The target is a DUF5615 domain-containing protein from a Hyphomonadaceae bacterium.

Target sequence: MRFLVDTNLPPALATWLIARGQEARHAAVVLSPQADDRAIWAEAIATGAVVITKDSDYLDLAARVGGARVVLLRCGNLKLAPFRAWFEARWPTVEGLLDLGETALELR

Starting antibody Fv, numbered sequentially along its heavy (H:) and light (L:) chains: VH: EVQLVESGGGLVQPGGSLRLSCAASGFTFSDYFIHWVRQAPGKGLEWVASIWAFNGNTYYADSVKGRFTISADTSKNTAYLQMNSLRAEDTAVYYCARYHLFKGFDYWGQGTLVTVSS VL: DIQMTQSPSSLSASVGDRVTITCRASQSINNWLAWYQQKPGKAPKLLIYSASKLESGVPSRFSGSRSGTDFTLTISSLQPEDFATYYCQQNYGYPFTFGQGTKVEIK

Structure prediction before any mutation:
Amino acid sequence: MRFLVDTNLPPALATWLIARGQEARHAAVVLSPQADDRAIWAEAIATGAVVITKDSDYLDLAARVGGARVVLLRCGNLKLAPFRAWFEARWPTVEGLLDLGETALELR
Amino acid sequence: EVQLVESGGGLVQPGGSLRLSCAASGFTFSDYFIHWVRQAPGKGLEWVASIWAFNGNTYYADSVKGRFTISADTSKNTAYLQMNSLRAEDTAVYYCARYHLFKGFDYWGQGTLVTVSS
Amino acid sequence: DIQMTQSPSSLSASVGDRVTITCRASQSINNWLAWYQQKPGKAPKLLIYSASKLESGVPSRFSGSRSGTDFTLTISSLQPEDFATYYCQQNYGYPFTFGQGTKVEIK
């Protein structure tokens, strides 16, 4: 699957997804450090990417605009190593639900 | 079908100006970066400039910064390259290309030749 | 800026030969590398993206691989239509940069 990682998440998340056989890009690296949620959503629609974010505004974009999918991370402000452990523990659930066609996921 | 068609190339004297056009069709124009990539005769490919029509953000190669201006008209699905203060080393075929965030330049135009010569 | 060093600059090979072209990035670019084919008088055509993924319609004799900052395009059995110049390109970040190209000539 293709993933577009929101600007305020670590670029390392894209690297971890690639290591798991996915396509992933970080929005600040490939679009703009100033890319807002509307711009990121437009690119996700154009490329068929799933947006990964901590910003709940993307749930509203998914519901009201549609055309792309979102994974919302409700992990707070973890340092990088705890964040990796948190994400990797939940990855099988993310992959499974996306494979089943879920369009908006919320991970706690 | 995704299509990109360049136009506006020609012969121009050093120090002159030229505007290239890239007419796009078959995709949502504002969703993609449009790039100009050039190729001097018998040489390799050189990235020149890009624009994201969604928000108007632009990027330039150092070799053209301050002389070239990329722009877009979303109502016409067209990108432009205004080239000022042209030099002999700007002689090239100029391609416009669509940038796919996960692939790179997935669609290219046929190119338009710019010759800068006295 | 990220420099892409491509080799060889040219090669001659026979139909059916295995052909290998290499490209090295001056810094880590993860897998953000594309390969293009360009035939004389034509625009470049995307062959490989993300270092190893084939673009739609590209024959399976083309493959790409990565080892660190070293990238390889392989044509497993060269065909007459593969006479072209090949370019690598990093799409990790601006400014986007290309290798110098490899001209493949059929003997």

Every structure and binding outcome here is a prediction from models of the complex, not a measurement.

## Mutant 1

H:Y99L + H:K103Y + L:N31Q alters the starting design. In CDR-H3, H:Tyr99 grazes target Arg25 and H:Lys103 sits near the like-charged target Arg2. In CDR-L1, L:Asn31 brushes target Ile18.

Introduced into the binder, these mutations give a predicted affinity that is severely compromised. No reliable binding pose emerges, and the sparse original contacts do not explain why. Removing a likely charge repulsion is not enough in this combination. The starting sequence remains the working design.

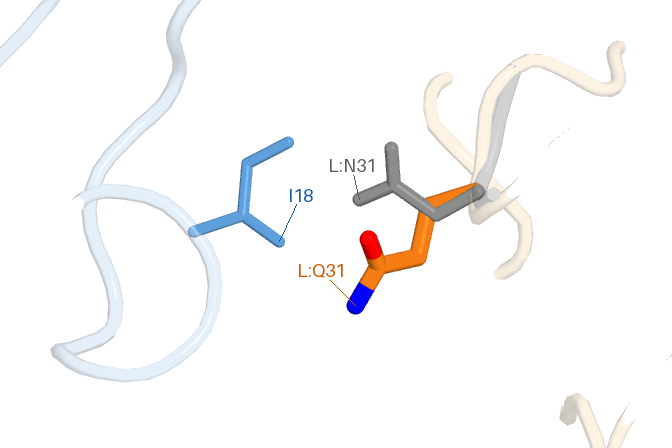
L:N31Q overlaid on the earlier pose near target Ile18, with the old side chain gray, the new one orange and the target blue. In every panel, a dashed line is a polar contact in that particular model; a bond that most other predictions lack is treated as absent in the text.

## Mutant 2

H:F102W enlarges a CDR-H3 ring nestled among target strand residues Arg2, Phe3, Glu23, Ala24 and Arg25, along with Thr47 and Ala49.

The binder bearing H:F102W is predicted to stick to the target far worse than the working design. It cannot be placed with confidence. The larger indole may be an awkward match for a site that accommodates a phenyl ring, and H:Phe102 stays.

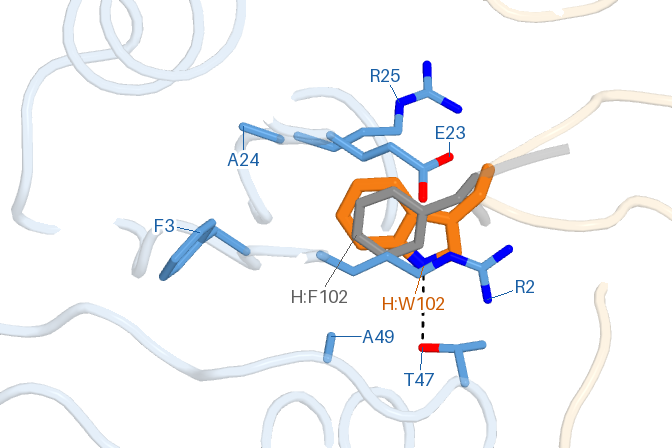
H:F102W with target Arg2, Phe3, Glu23, Ala24, Arg25, Thr47 and Ala49.

## Mutant 3

L:W32Y changes the CDR-L1 tryptophan that rests against target Ile18, Ala24 and Arg25.

Were the binder to take on L:W32Y, the predicted result would be a large improvement in binding. The tyrosine keeps those contacts and adds a hydrogen bond to the backbone of target Ala24. Its ring probably preserves the nonpolar fit while its hydroxyl satisfies a polar group on the strand. This becomes the working design.

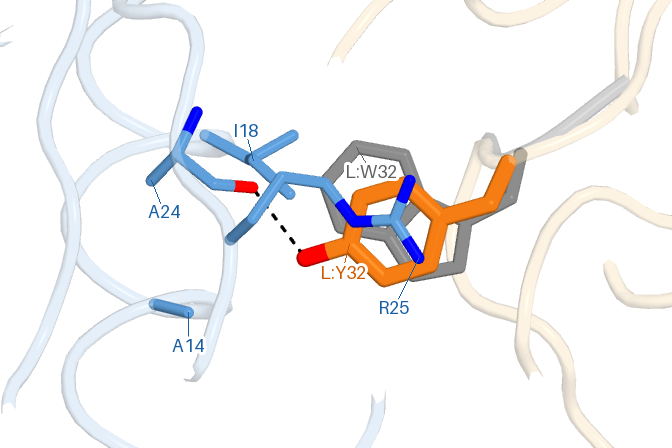
L:W32Y with target Ala14, Ile18, Ala24 and Arg25.

## Mutant 4

H:F33L + H:Y99W + H:F102L changes three aromatics. H:Phe33 in CDR-H1 meets target Leu31, H:Tyr99 now leans on target Val30, and H:Phe102 occupies its site between the target strands and Thr47.

Under these mutations, computed affinity goes down sharply, and no convincing pose is found. Leucine stays hydrophobic but lacks a broad, flat face, while tryptophan may crowd the loop. The effects cannot be separated, and none of the mutations is kept.

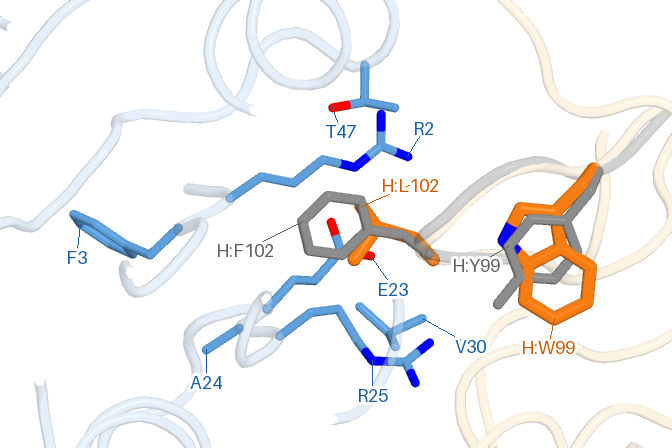
H:F102L and H:Y99W overlaid on the earlier pose, with target Arg2, Phe3, Glu23, Ala24, Arg25, Val30 and Thr47.

## Mutant 5

H:D31N neutralizes a CDR-H1 aspartate that touches Ala46 on a target helix.

The predicted outcome of H:D31N is an essentially unchanged complex. Asparagine has a similar shape and makes the same contact, suggesting that the negative charge matters little beside this alanine. The working design keeps H:Asp31.

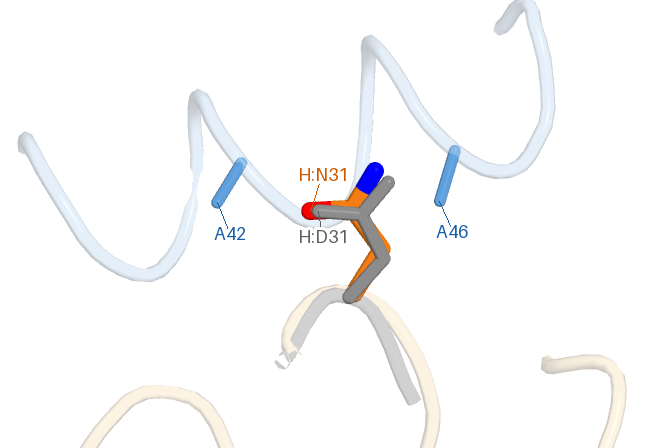
H:D31N with target Ala42 and Ala46.

## Mutant 6

H:F102R + L:Y49R + L:Y92W reaches into both chains. Besides the enclosed H:Phe102, it replaces framework residue L:Tyr49, which skims target Arg2 and Glu23, and L:Tyr92 in CDR-L3, which contacts target Val29 and hydrogen-bonds through its backbone to target Arg25.

Swapping in this set is expected to leave a much weaker binder, with no dependable pose. Added positive charge near target Arg2 and Arg25 is a plausible cause, though the bulkier tryptophan could also contribute. The set is dropped.

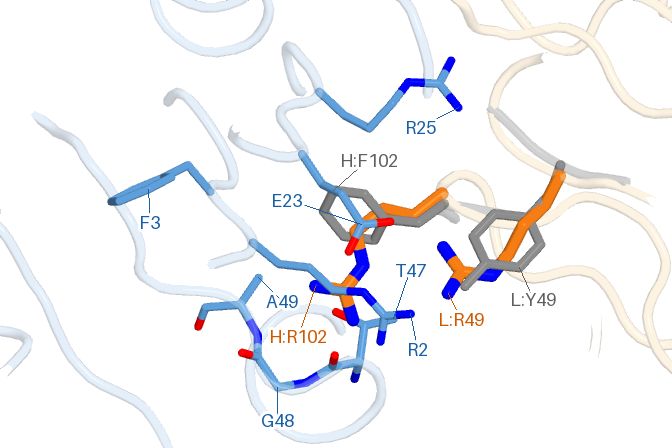
H:F102R and L:Y49R overlaid on the earlier pose, with target Arg2, Phe3, Glu23, Arg25, Thr47, Gly48 and Ala49.

## Mutant 7

L:N30Y replaces a CDR-L1 asparagine that hydrogen-bonds to Thr15 and touches Ile18, both on a target helix.

Introduced into the binder, L:N30Y gives a modelled affinity that is compromised. The tyrosine lies against target Thr15, but the hydrogen bond and the Ile18 contact are gone. A short amide seems better placed to pair with the threonine than a long aromatic side chain, so L:Asn30 stays.

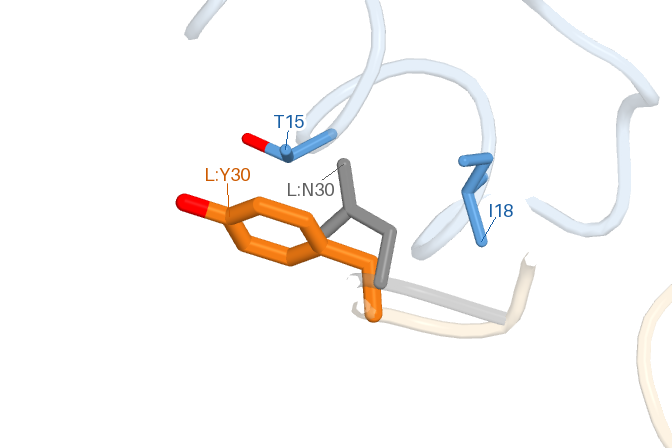
L:N30Y with target Thr15 and Ile18.

## Mutant 8

H:Y32R + H:L101D + L:K53Y introduces two charges and removes another. H:Tyr32 lightly touches target Glu43 and Ala46. H:Leu101 sits against target Leu4 and Val30, its backbone hydrogen-bonded to target Arg25, and L:Lys53 in CDR-L2 lies along target Glu23.

The binder bearing these mutations is predicted to stick far worse than the working design, and its placement is uncertain. Aspartate would bring a carboxylate into a hydrophobic patch, and losing the lysine removes a complementary charge beside target Glu23. Either could hurt, but neither is isolated. Nothing carries forward.

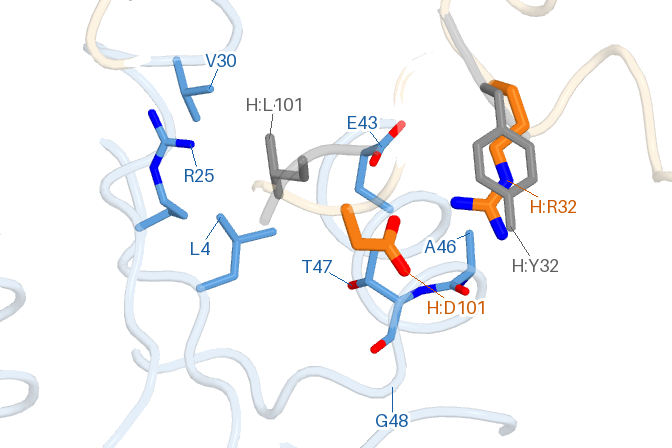
H:L101D and H:Y32R overlaid on the earlier pose, with target Leu4, Arg25, Val30, Glu43, Ala46, Thr47 and Gly48.

## Mutant 9

H:F54D + L:Y32A + L:G93P alters three loops. H:Phe54 in CDR-H2 covers target helix residues Arg38, Ala39 and Ala42. L:Tyr32 contacts target Ile18 and Arg25 and hydrogen-bonds to Ala24, while L:Gly93 just reaches target Val29.

Were the binder to take on all three, the predicted result would be a large loss of binding. No trustworthy pose remains. Alanine can supply neither the ring nor the hydroxyl that appeared useful in mutant 3, although the aspartate or a proline-stiffened CDR-L3 may share the blame. The working design stands.

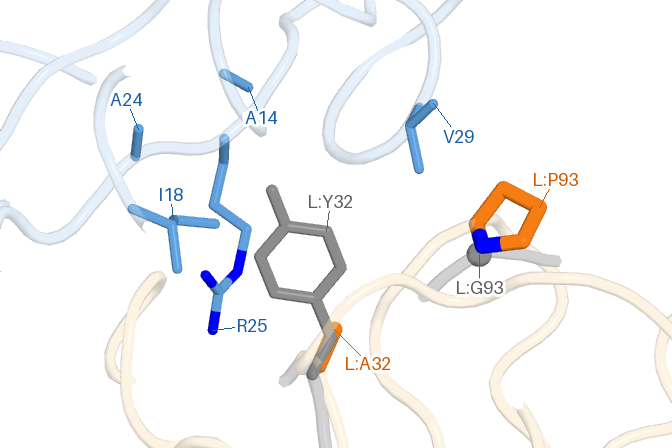
L:Y32A and L:G93P with target Ala14, Ile18, Ala24, Arg25 and Val29.

## Mutant 10

H:F54L puts a smaller hydrophobe in place of the ring spanning target Arg38, Ala39 and Ala42.

Under H:F54L, computed affinity holds about steady. Leucine retains only the contact with target Ala39, so the ring's wider reach apparently adds little. H:Phe54 stays in the working design.

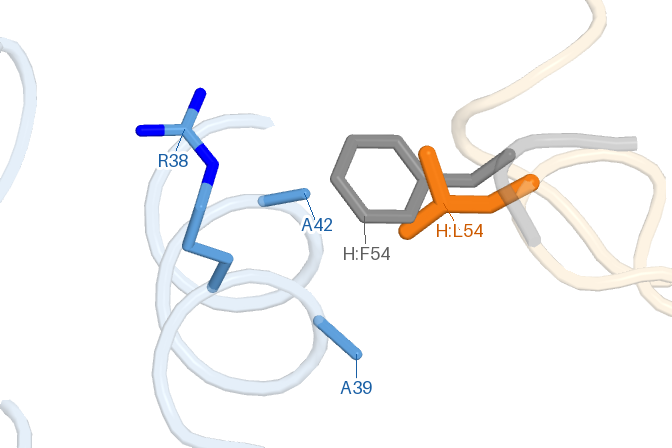
H:F54L with target Arg38, Ala39 and Ala42.

## Mutant 11

H:D31L + H:Y32W + H:Y99I changes H:Asp31, which touches target Ala46, H:Tyr32, which grazes target Glu43 and Ala46, and H:Tyr99, which meets target Val30.

The predicted outcome of this combination is a more stable complex. H:Leu31 contacts target Ala42 and H:Trp32 settles against target Ala46, while H:Ile99 has no lasting partner. H:His100 gains target Arg2, but H:Leu101 loses target Leu4 and L:Asn30 loses target Ile18. Better nonpolar coverage of the helix's alanines is a likely explanation, though no mutation earns the credit alone. All three enter the working design.

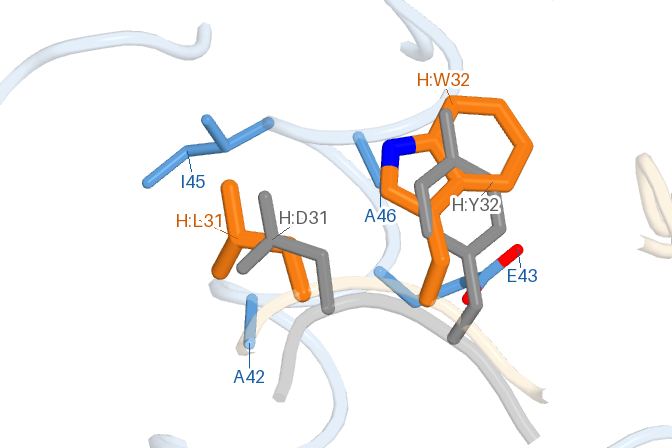
H:D31L and H:Y32W with target Ala42, Glu43, Ile45 and Ala46.

## Mutant 12

H:F54L + H:Y59I + H:F102L makes three aromatics aliphatic. H:Phe54 covers the target helix around Ala39, H:Tyr59 in CDR-H2 hydrogen-bonds to the backbone of target Leu31, and H:Phe102 sits between the target strands and Thr47.

Swapping in these mutations is expected to leave a far weaker binder, for which no credible pose appears. H:F54L was tolerated alone in an earlier background, so suspicion falls on the lost tyrosine hydroxyl, the lost H:Phe102 ring, or both. None is adopted.

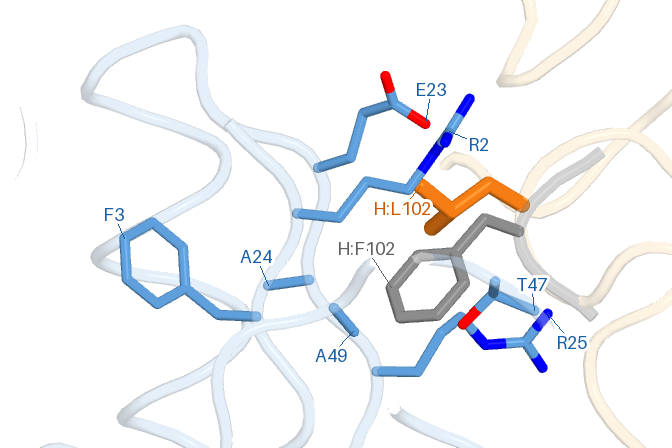
H:F102L overlaid on the earlier pose, with target Arg2, Phe3, Glu23, Ala24, Arg25, Thr47 and Ala49.

## Mutant 13

H:W52F + H:N55D + H:I99Y changes two CDR-H2 residues and restores the original tyrosine in CDR-H3. H:Trp52 contacts target Leu31, Ala39 and Glu43, H:Asn55 brushes target Ala39, and H:Ile99 makes no consistent contact.

Introduced into the binder, the trio gives a predicted affinity that is improved. H:Phe52 keeps target Ala39 and Glu43 but gives up Leu31. H:Asp55 still only brushes target Ala39, and H:Tyr99 grazes target Arg25 and Val30. Nearby, H:Phe33 gains target Glu43, H:Leu101 trades target Glu43 for Leu4, and H:His100 loses target Arg2. The smaller ring or the restored tyrosine may let the loops seat better, but the contacts single out no cause. This becomes the working design.

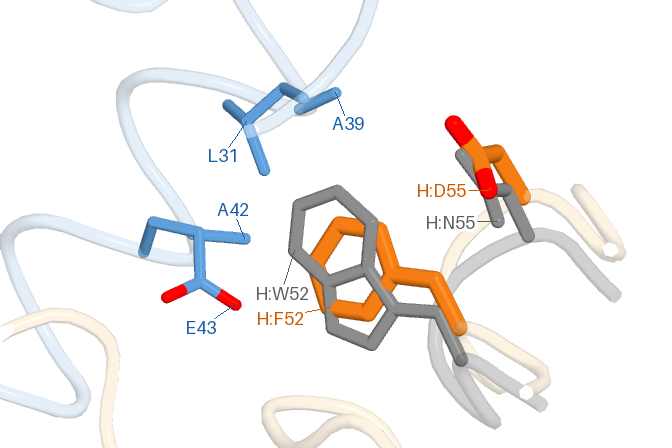
H:W52F and H:N55D with target Leu31, Ala39, Ala42 and Glu43.

## Mutant 14

H:W32Y + H:F102W + L:Y92E alters H:Trp32 at target Ala46, H:Phe102 in its strand-lined site, and L:Tyr92, which touches target Val29 and hydrogen-bonds through its backbone to target Arg25.

The binder bearing this set is predicted to stick much worse than the working design. H:Trp102 keeps the phenylalanine's contacts and even hydrogen-bonds to target Thr47. However, H:Tyr32 only skims target Ala46, and L:Glu92 loses target Val29 while keeping its backbone bond.

H:Leu31, H:Phe33 and H:Phe52 also lose target Ile45, Glu43 and Ala39, respectively, although H:Asn57 gains a hydrogen bond to the backbone of target Leu31 and L:Asn30 regains target Ile18. With mutant 2, this suggests that tryptophan can enter the H:Phe102 site but at a cost to the overall fit. The other mutations may contribute, and the set is dropped.

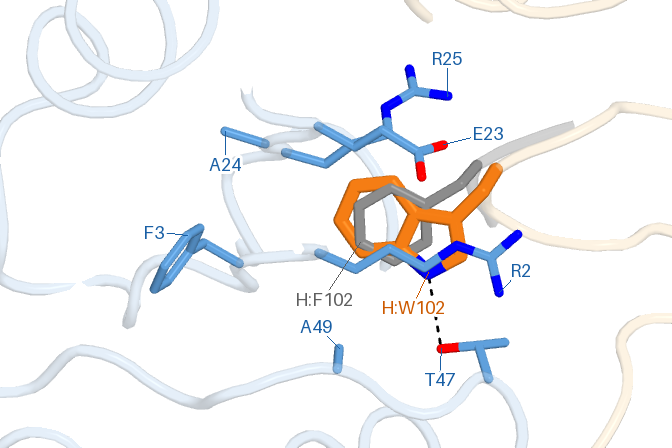
H:F102W with target Arg2, Phe3, Glu23, Ala24, Arg25, Thr47 and Ala49.

## Mutant 15

H:L31A + L:N30Y + L:N91L replaces H:Leu31, now against target Ala42 and Ile45, L:Asn30, hydrogen-bonded to target Thr15, and L:Asn91 in CDR-L3, whose backbone bonds to target Arg25.

Were the binder to take on these mutations, the modelled result would be a large loss of binding. H:Ala31 only grazes the helix, and L:Tyr30 again touches target Thr15 without a hydrogen bond. L:Leu91 keeps its backbone bond, but L:Tyr92 loses both target Arg25 and Val29, and H:Phe33 loses target Glu43.

New hydrogen bonds from H:Asn57 to the target Leu31 backbone and from H:Tyr99 to target Arg25, plus an H:Leu101 contact with target Leu31, do not compensate. L:N30Y was unfavorable alone, and reduced helix coverage and a disturbed CDR-L3 probably add to the loss. The working design is unchanged.

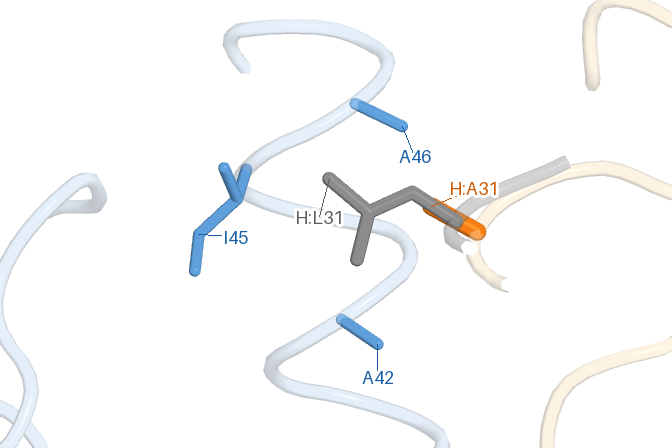
H:L31A with target Ala42, Ile45 and Ala46.

## What the predictions favor

The best design is mutant 13, which differs from the start by H:D31L + H:Y32W + H:W52F + H:N55D + L:W32Y. It has a confidently modelled interface and is predicted to bind far better than the starting antibody.

Final sequence: VH: EVQLVESGGGLVQPGGSLRLSCAASGFTFSLWFIHWVRQAPGKGLEWVASIFAFDGNTYYADSVKGRFTISADTSKNTAYLQMNSLRAEDTAVYYCARYHLFKGFDYWGQGTLVTVSS VL: DIQMTQSPSSLSASVGDRVTITCRASQSINNYLAWYQQKPGKAPKLLIYSASKLESGVPSRFSGSRSGTDFTLTISSLQPEDFATYYCQQNYGYPFTFGQGTKVEIK

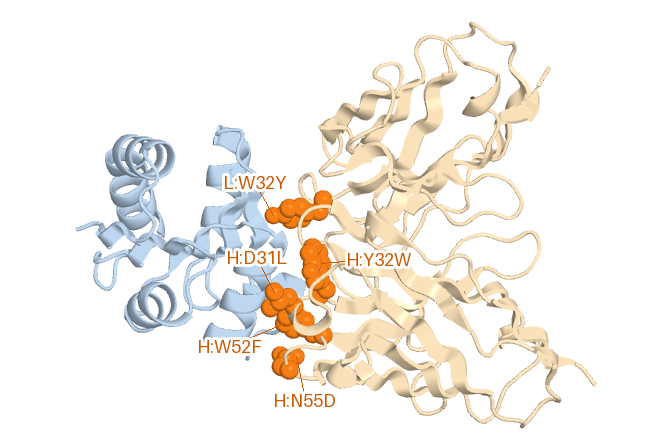
The whole final complex, with the target pale blue, the binder pale orange and side chains that differ from the start as orange spheres.

Around the target strands, the predictions favor H:Phe102 in the site running from Arg2 to Arg25 and Thr47, with hydrophobic H:Leu101 against target Leu4 and Val30. L:Tyr32, the clearest individual gain, combines ring contacts with a hydrogen bond to the target Ala24 backbone. Target Arg25 is held by the backbones of H:Leu101, L:Asn91 and L:Tyr92, so loop shape probably matters as much as side chains there.

On the target helix from Arg38 to Ala46, the predictions favor nonpolar coverage by H:Leu31, H:Trp32 and H:Phe52, though these arrived in combinations. Either phenylalanine or leucine serves in place at H:54. Polar contacts to preserve are L:Asn30 with target Thr15 and, less certainly, H:Tyr59 with the target Leu31 backbone.

The clearest substitutions to avoid are tryptophan for H:Phe102 and tyrosine for L:Asn30. Combinations that put leucine or arginine at H:102, put a charge at H:101 or strip the ring from L:32 are also predicted to bind poorly.